User: A phenylalanine on a target loop sits against the heavy chain of this antibody Fv. The target is an antitoxin Xre/MbcA/ParS-like toxin-binding domain-containing protein from Pseudomonadota.

Target sequence: MSALTTKDVAQRLHRYDLDELIDRGAQIFGDKERFFQWMLNSQDTFNGIRPIDILDSEDGKEELIDTLTVLENAHQYG

Starting Fv: VH: QVQLQQSGPELVRPGVSVKISCKGSGYSFRFNNIHWVKQSHAESLEWIGVISPYNGEINYNQKFKDKATMTVDISSSTAYLELARLTSEDSAIYYCARSPLFVPIIQYWGQGTLVTVSS VL: DIVMTQTPKFLLVSAGDKVTITCKASQSVSNYLTWYQQKPGQSPKLLIYYASVRYAGVPDRFTGSGYGTDFTFTISTVQAEDLAVYFCQQIYSDVFTFGGGTKVEIK

Predicted starting complex, target first:
């Protein structure tokens, strides 16, 4: 299987009309590259699911947005 | 609105198994994780484990690995906890609870299911 | 397993008092610590996550702080409806563990 890259993350976010999340993710994770690495990472969760893999459905997009909101609030108040 | 509706109370004899249900509504069942928690008394909560409906992955607390079996049925948006070969130590309230897919923050809890094992 | 030691076990206070509850973890859990409220006859309710972030709709009188092993939960001005058992929970390790709970009663 070919590995997805951080360039692939940016392309998928654009394709799914989620470009606005890039700046939010950069704020949360420190920079864009760290956010994109989080989108590709399946090893930090018990279920092995990568955030980038659920974006092809509306309820998957909503789950990503909800997750970023949870993390954003922790960053803001932290 | 998000709801987790659990099955009713169980009064059973030792050695029997029970299966508790937890029906989720008002959210994406497949993209949210279900936790199970045992409350033996007012000041004793124990985490049993978590199941991800999306791919069926499970993480059990090792203490409960031989006691509890977690399953899901996505078509009915229902999670199940089966407790094997009950003893009086299994008498408790059992909760299902929901967290987001990528963070383990439990946000919503079911109403609890009382299991009483009479001896 | 990470042991969460919660103190005190019981508080009897007057309305308007400040309540302080402590959780100590047997090893570092970073800020991966939640606080729950369980009123009589109810299921637990999330109050604080990531040690200090109030969940949506939680009143300002509830606060949390701490990092690593030592965590504090505070009710600045306790009200009659705050009668409950309060629990901490670490979500750092593979096996999540709860504190032993603190029962708060109002005179």
């Amino acid at each position: 299987m070919s590995a997805l890259t951080t360039k692939d993350v940016a392309q998928r976010l654009h394709r799914y009309d989620l470009d606005e999340l890039i700046d939010r993710g950069a704020q949360i994770f420190g920079d864009k590259e760290r956010f994109f690495q989080w989108m590709l990472n399946s090893q930090d969760t018990f279920n092995g699911i990568r955030p980038i893999d659920i974006l092809d459905s509306e309820d998957g997009k909503e789950e990503l947005i909800d997750t970023l909101t949870v993390l954003e609030n922790a960053h803001q108040y932290g | 609105q998000v709801q987790l509706q659990q099955s009713g109370p169980e009064l059973v004899r030792p050695g029997v198994s029970v299966k508790i249900s937890c029906k989720g509504s008002g959210y994406s069942f497949r993209f949210n994780n279900i936790h199970w928690v045992k409350q033996s008394h007012a000041e004793s909560l124990e985490w049993i484990g978590v199941i991800s409906p999306y791919n069926g992955e499970i993480n059990y607390n090792q203490k409960f690995k031989d006691k509890a079996t977690m399953t899901v049925d996505i078509s009915s948006s229902t999670a199940y906890l089966e407790l094997a070969r009950l003893t009086s130590e299994d008498s408790a309230i059992y909760y299902c609870a929901r967290s987001p897919l990528f963070v383990p923050i439990i946000q919503y809890w079911g109403q609890g299911t009382l299991v009483t094992v009479s001896s | 397993d990470i042991v969460m030691t919660q103190t005190p076990k019981f508080l009897l206070v007057s309305a308007g008092d400040k309540v302080t509850i402590t959780c100590k973890a047997s090893q570092s859990v970073s800020n991966y610590l939640t606080w729950y409220q369980q009123k009589p006859g109810q299921s637990p309710k999330l109050l604080i996550y990531y040690a200090s972030v109030r969940y949506a709709g939680v009143p300002d009188r509830f606060t949390g702080s701490g990092y690593g092993t030592d965590f504090t939960f505070t009710i600045s001005t306790v009200q009659a409806e705050d009668l409950a058992v309060y629990f901490c929970q670490q979500i750092y390790s593979d096996v999540f563990t709860f504190g032993g709970g603190t029962k708060v009663e109002i005179k």

How should I read the swaps?

Advisor: Every structure and effect is computed, and none is confirmed by experiment. Numbering runs sequentially along each chain. Binder residues are labelled heavy or light, and unlabelled residues belong to the target.

User: What do heavy Asn32Arg and Glu57Ala do?

Advisor: Together they are predicted to stabilize the complex, and this design becomes the current lead. Heavy Asn32, in CDR-H1, only grazes Glu63, whereas arginine forms salt bridges with Glu63 and Asp66. Heavy Ala57, in CDR-H2, keeps the glutamate's packing on Phe46 and Asn47. Both swaps plausibly suit an acidic site, although heavy Arg30 loses its salt bridge to Asp59.

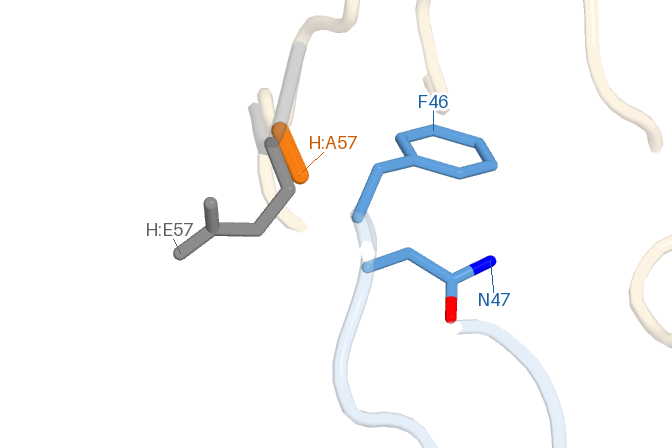
Heavy Glu57Ala beside Phe46 and Asn47, with the old side chain gray, the new one orange and target residues blue. The close-ups each come from a single predicted structure, whose polar contacts are dashed; a bond that most other predictions lack is treated as absent in the text.

User: And light Val53Ala, in CDR-L2?

Advisor: Predicted affinity increases, so the swap joins the current lead. Valine packs on Asn73 and Ala74, alanine on Ala74 and Tyr77. Light Tyr49 and the backbone of light Arg54 gain hydrogen bonds to Asn73, suggesting that a smaller side chain lets the loop settle against the helix.

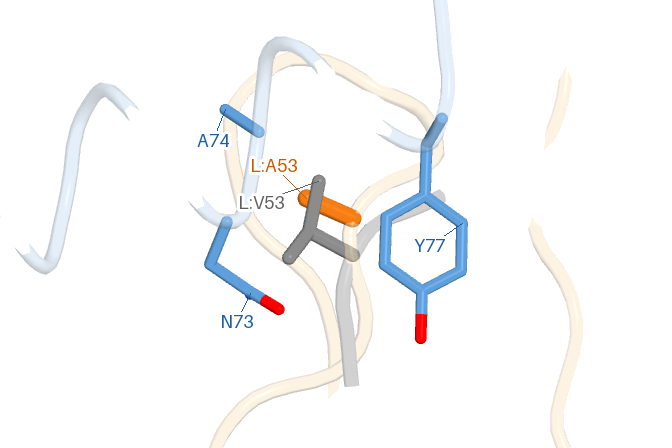
Light Val53Ala with Asn73, Ala74 and Tyr77.

User: What about light Ser52Asn next door?

Advisor: Predicted affinity is about the same, and the current lead stays. Serine hardly reaches Tyr77, while asparagine packs on it and hydrogen-bonds to its backbone. Light Arg54 loses its own Tyr77 contact, perhaps cancelling the gain.

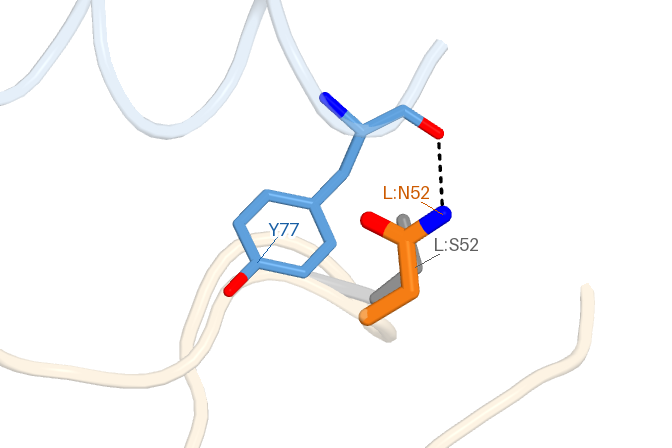
Light Ser52Asn beside Tyr77.

User: Suppose heavy Ala57Gly removes that side chain?

Advisor: The predicted effect is negligible, so alanine stays. Glycine gives up most of the packing on Phe46 and Asn47, which apparently contributes little at this position.

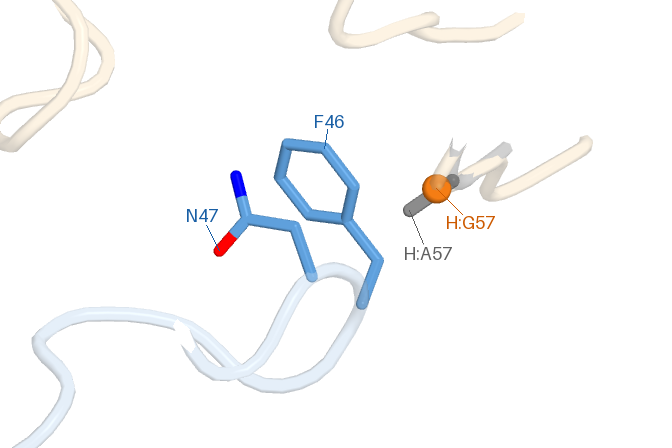
Heavy Ala57Gly near Phe46 and Asn47.

User: How does heavy Leu101Lys fare in CDR-H3?

Advisor: It is predicted to destabilize the complex greatly and is dropped. Leucine packs on Ile49, Ile54 and Glu63. Lysine gains a salt bridge to Asp44 but leaves Ile54, and heavy Asn55 loses its hold on Asn47 and Ile49. A charge probably fits poorly against the isoleucines, even with an acidic partner nearby.

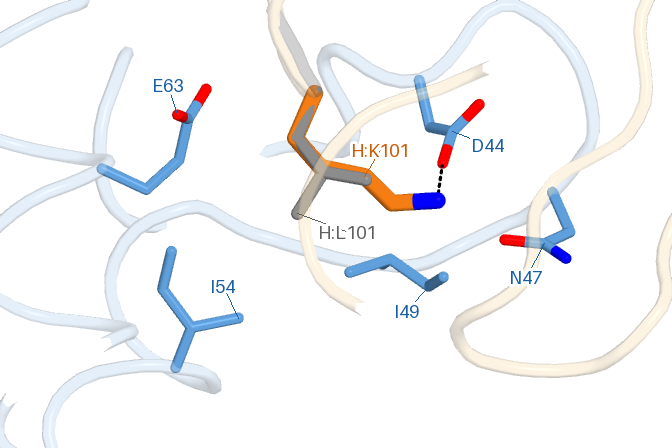
Heavy Leu101Lys among Asp44, Asn47, Ile49, Ile54 and Glu63.

User: And light Ser52Thr?

Advisor: Predicted affinity is essentially unchanged, as either small side chain only brushes Tyr77. The current lead keeps serine.

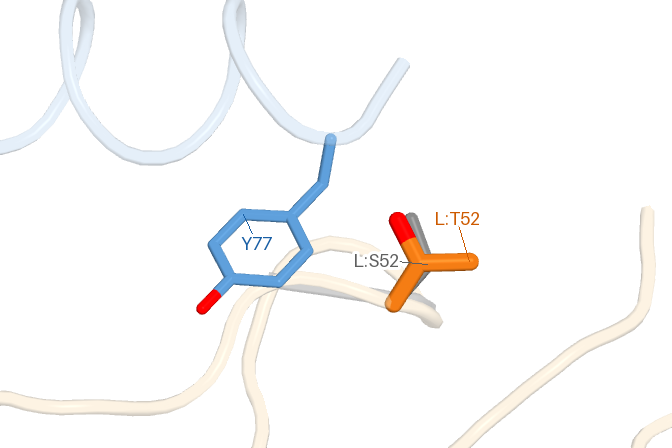
Light Ser52Thr near Tyr77.

User: What happens with heavy Phe31Ile, Leu101Ser and Phe102Asn together?

Advisor: Predicted affinity is far lower, and the design is rejected. Its placement is too uncertain to assign new contacts. All three original side chains pack on Ile54, and heavy Leu101 and Phe102 also cover Ile49. Smaller or polar replacements likely strip this hydrophobic patch of its cover, though no single swap can be blamed.

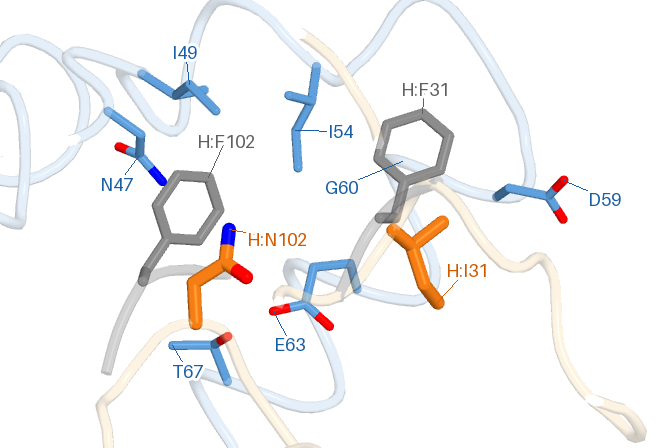
Heavy Phe102Asn and Phe31Ile, overlaid on the earlier design's pose, near Ile49, Ile54, Asp59 and Glu63.

User: How about heavy Asn33Arg with light Tyr49Pro?

Advisor: The pair is predicted to destabilize the complex, so neither is kept. Heavy Asn33 skims Phe46 and Asn47, while arginine packs on Phe46 and forms a salt bridge with Asp44. In the light framework, proline keeps the Ala74 contact but loses tyrosine's hydrogen bonds to Asn73 and the Val70 backbone. That loss may outweigh the new charge pair.

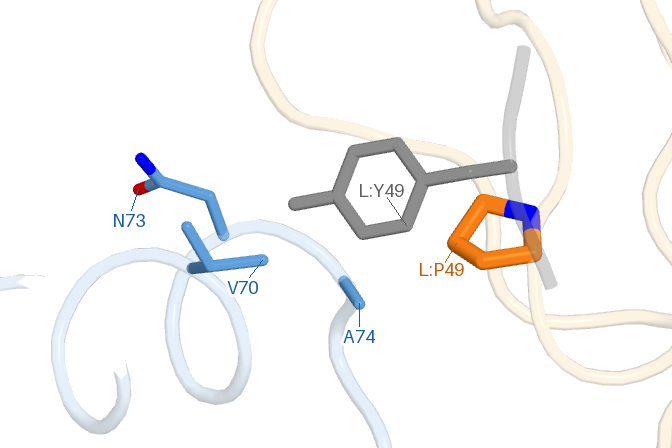
Light Tyr49Pro with Val70, Asn73 and Ala74.

User: And heavy Tyr54Ile and Phe102Ile with light Tyr50Asp?

Advisor: Predicted affinity decreases sharply, with no reliable binding geometry, and the current lead stands. The original heavy-chain rings both cover Ile49 and Ile54, and light Tyr50 rests on Leu71 and Ala74. Isoleucine may lack their reach, and aspartate brings charge to a nonpolar surface, but these effects cannot be separated.

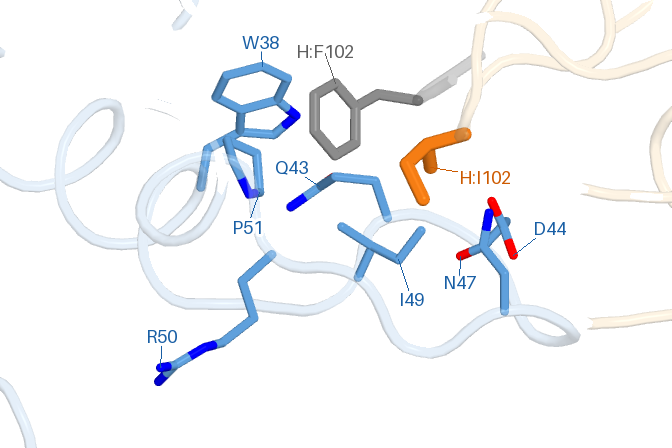
Heavy Phe102Ile, superimposed on the earlier design's pose, near Gln43, Ile49, Arg50 and Pro51.

User: What comes of heavy Ile58Lys and Pro100Leu plus light Ser52Arg?

Advisor: Predicted affinity is higher, and all three enter the current lead. Heavy Pro100 scarcely meets Glu63 and Thr67, whereas leucine packs on Glu63 and Val70. Light Arg52 goes beyond serine's glancing contact, lying on Tyr77 and hydrogen-bonding to the Gly78 backbone. Heavy position 58 only grazes Phe46 either way. The longer reach of leucine and arginine may explain the gain, though neither is isolated.

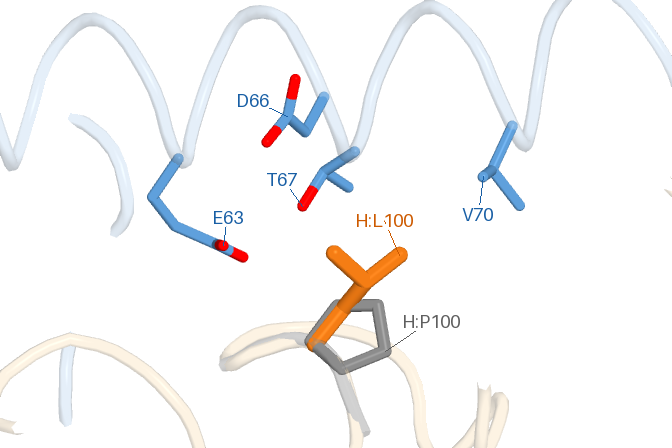
Heavy Pro100Leu with Glu63, Asp66, Thr67 and Val70.

User: What about heavy Phe31Asn with Leu101Tyr?

Advisor: Predicted affinity decreases, so both are discarded. Heavy Asn31 trades packing on Asp59 and Gly60 for hydrogen bonds to Ser57 and the Glu58 backbone, and heavy Ser28 lets go of Asp59. Heavy Tyr101 keeps leucine's contacts and adds a hydrogen bond to Asn47. The new polar bonds seem a poor exchange for the original fit.

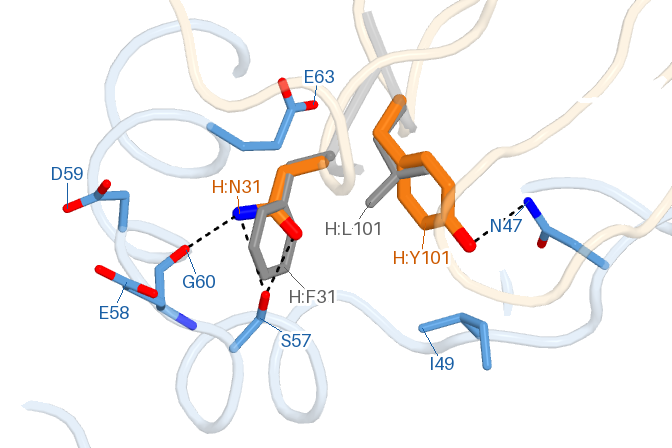
Heavy Leu101Tyr and Phe31Asn near Asn47, Ile49, Ser57, Asp59 and Glu63.

User: And heavy Arg32His with Asn33Tyr?

Advisor: This design has lower predicted affinity and is set aside. Heavy Tyr33 improves on asparagine's faint contacts, packing on Phe46 and hydrogen-bonding to Asp44 and Asn47. But histidine, shorter and mostly neutral, loses arginine's salt bridges to Glu63 and Asp66, a likely cost.

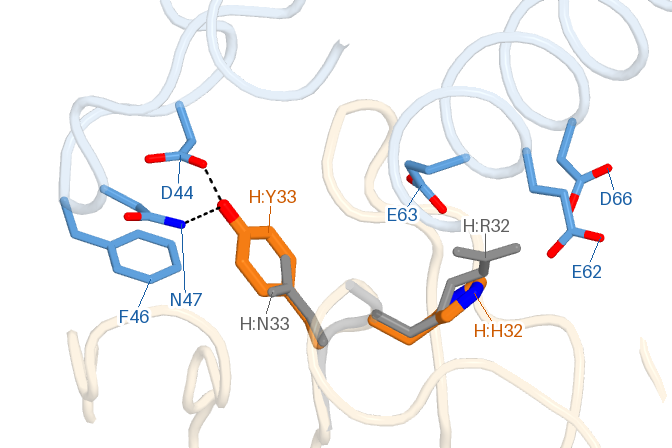
Heavy Asn33Tyr and Arg32His near Asp44, Phe46, Asn47, Glu63 and Asp66.

User: What if heavy Asn33Trp accompanies Leu101Tyr?

Advisor: They are predicted to destabilize the complex, and the current lead remains. Tryptophan adds packing on Asp44, Phe46 and Asn47, while tyrosine bonds to Asn47 but loses leucine's Ile54 contact. Heavy Ser52 comes off Phe46 and heavy Tyr54 off Ile54, as in the arginine and tyrosine designs at heavy 33. Bulk there may displace CDR-H2.

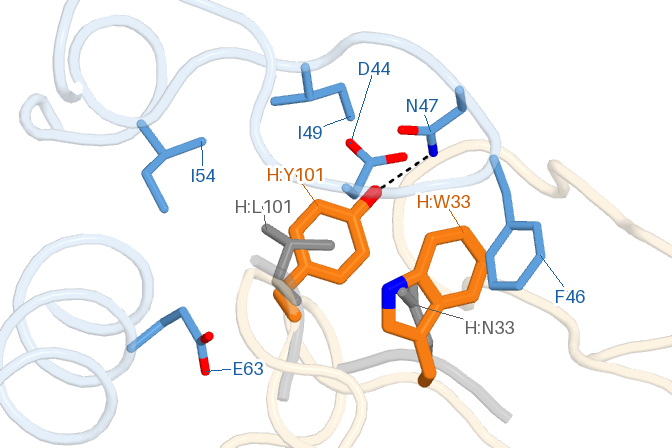
Heavy Leu101Tyr and Asn33Trp near Asp44, Phe46, Asn47, Ile49 and Ile54.

User: How do heavy Leu100Asp and Leu101Ile fare?

Advisor: Predicted affinity is much lower, and neither is adopted. No dependable pose emerges, so any explanation is tentative. Aspartate could repel Glu63 where heavy Leu100 packs on it and Val70, and isoleucine's branching could alter the fit against Ile49 and Ile54.

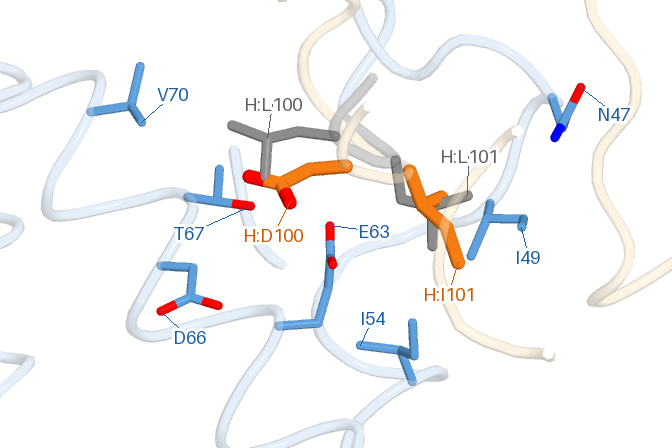
Heavy Leu101Ile and Leu100Asp near Ile49, Ile54, Glu63, Asp66 and Val70.

User: And heavy Asn55Asp, in CDR-H2?

Advisor: Predicted affinity holds about level, so asparagine stays. It bonds to the Asn47 backbone and packs on Ile49, while aspartate both bonds to and packs on Asn47. Heavy Ser52 also gains a bond to Asn47, so the exchange looks even.

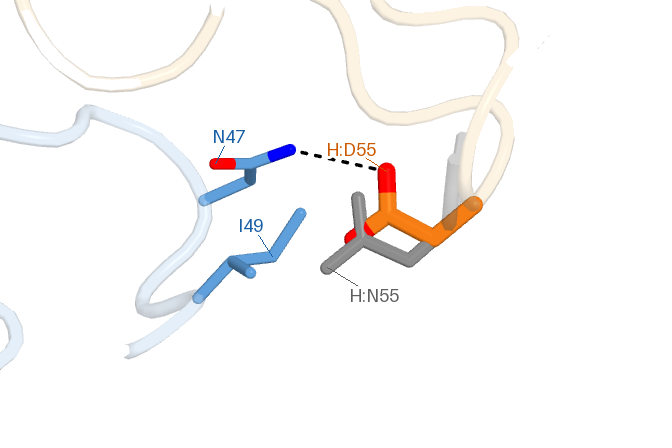
Heavy Asn55Asp beside Asn47 and Ile49.

User: What do light Ala53Arg and Arg54Ala do?

Advisor: They are predicted to destabilize the complex and are not carried forward. Light Arg53 bonds to Gln76 and the Asn73 backbone but gives up alanine's Ala74 contact. Light position 54 loses its backbone bond to Asn73, and light Tyr49 slips from Ala74 and the Val70 backbone. The larger residue may prop the loop away.

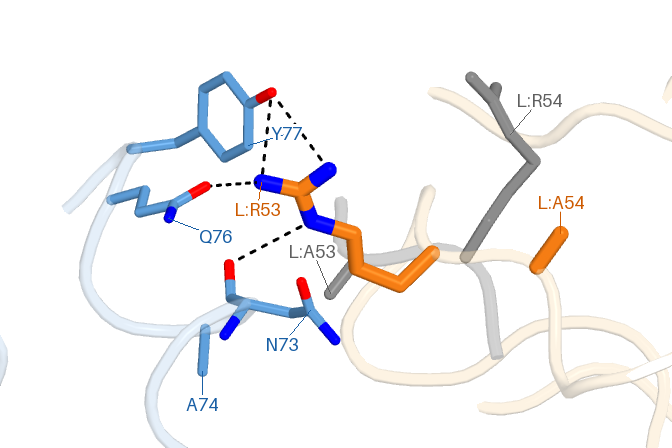
Light Ala53Arg and Arg54Ala with Asn73, Ala74, Gln76 and Tyr77.

User: And heavy Ala57Glu with light Arg52Asn and Ala53Ile?

Advisor: Predicted affinity is lower, leaving the current lead in place. Heavy Glu57 loses alanine's Phe46 contact, and light Asn52 loses arginine's Gly78 bond and most Tyr77 packing. Light Ile53 adds packing on Asn73, but light Arg54 loses its bond there, echoing the valine design. Any of the three could contribute.

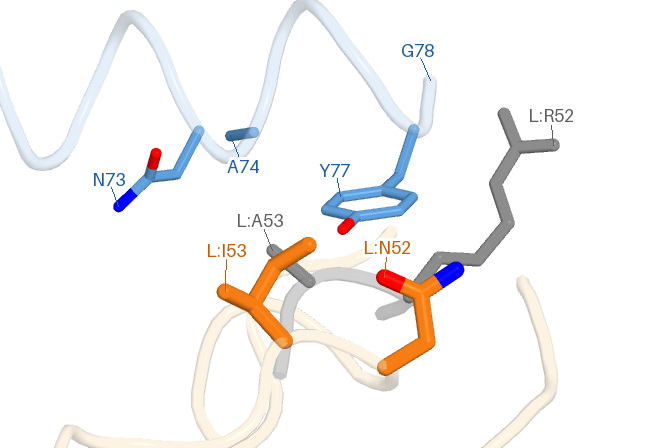
Light Ala53Ile and Arg52Asn with Asn73, Ala74, Tyr77 and Gly78.

User: Which design is best overall?

Advisor: It carries heavy Asn32Arg, Glu57Ala, Ile58Lys and Pro100Leu with light Ser52Arg and Val53Ala. Its interface is confidently modelled, and its predicted affinity is far higher than the starting design's.

Final Fv: VH: QVQLQQSGPELVRPGVSVKISCKGSGYSFRFRNIHWVKQSHAESLEWIGVISPYNGAKNYNQKFKDKATMTVDISSSTAYLELARLTSEDSAIYYCARSLLFVPIIQYWGQGTLVTVSS VL: DIVMTQTPKFLLVSAGDKVTITCKASQSVSNYLTWYQQKPGQSPKLLIYYARARYAGVPDRFTGSGYGTDFTFTISTVQAEDLAVYFCQQIYSDVFTFGGGTKVEIK

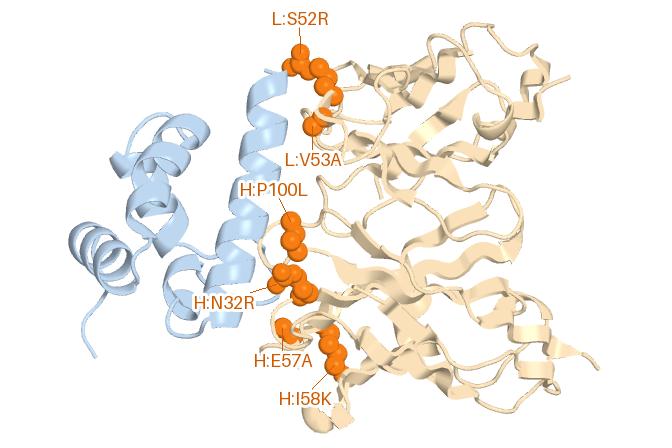
The final complex, with the target pale blue, the binder pale orange and side chains changed from the start as orange spheres.

User: So what does this target want from a binder?

Advisor: The predictions favor hydrophobic cover over Ile49 and Ile54, supplied by heavy Leu101 and Phe102 and flanked by heavy Phe31 and Tyr54. Along the helix, they favor heavy Arg32 facing Glu63 and Asp66, heavy Leu100 on Val70, and light Tyr49 and Tyr50 across Val70 to Ala74. Small light Ala53 suits Ala74, with light Arg52 reaching the target's end. Near Phe46, alanine or glycine serves at heavy 57.

They disfavor lysine at heavy 101 and, on evidence mostly from combined swaps, bulk at heavy 33 or light 53, acid at heavy 100, and removal of the aromatic rings. An added salt bridge or hydrogen bond is not expected to help when it disturbs the surrounding fit.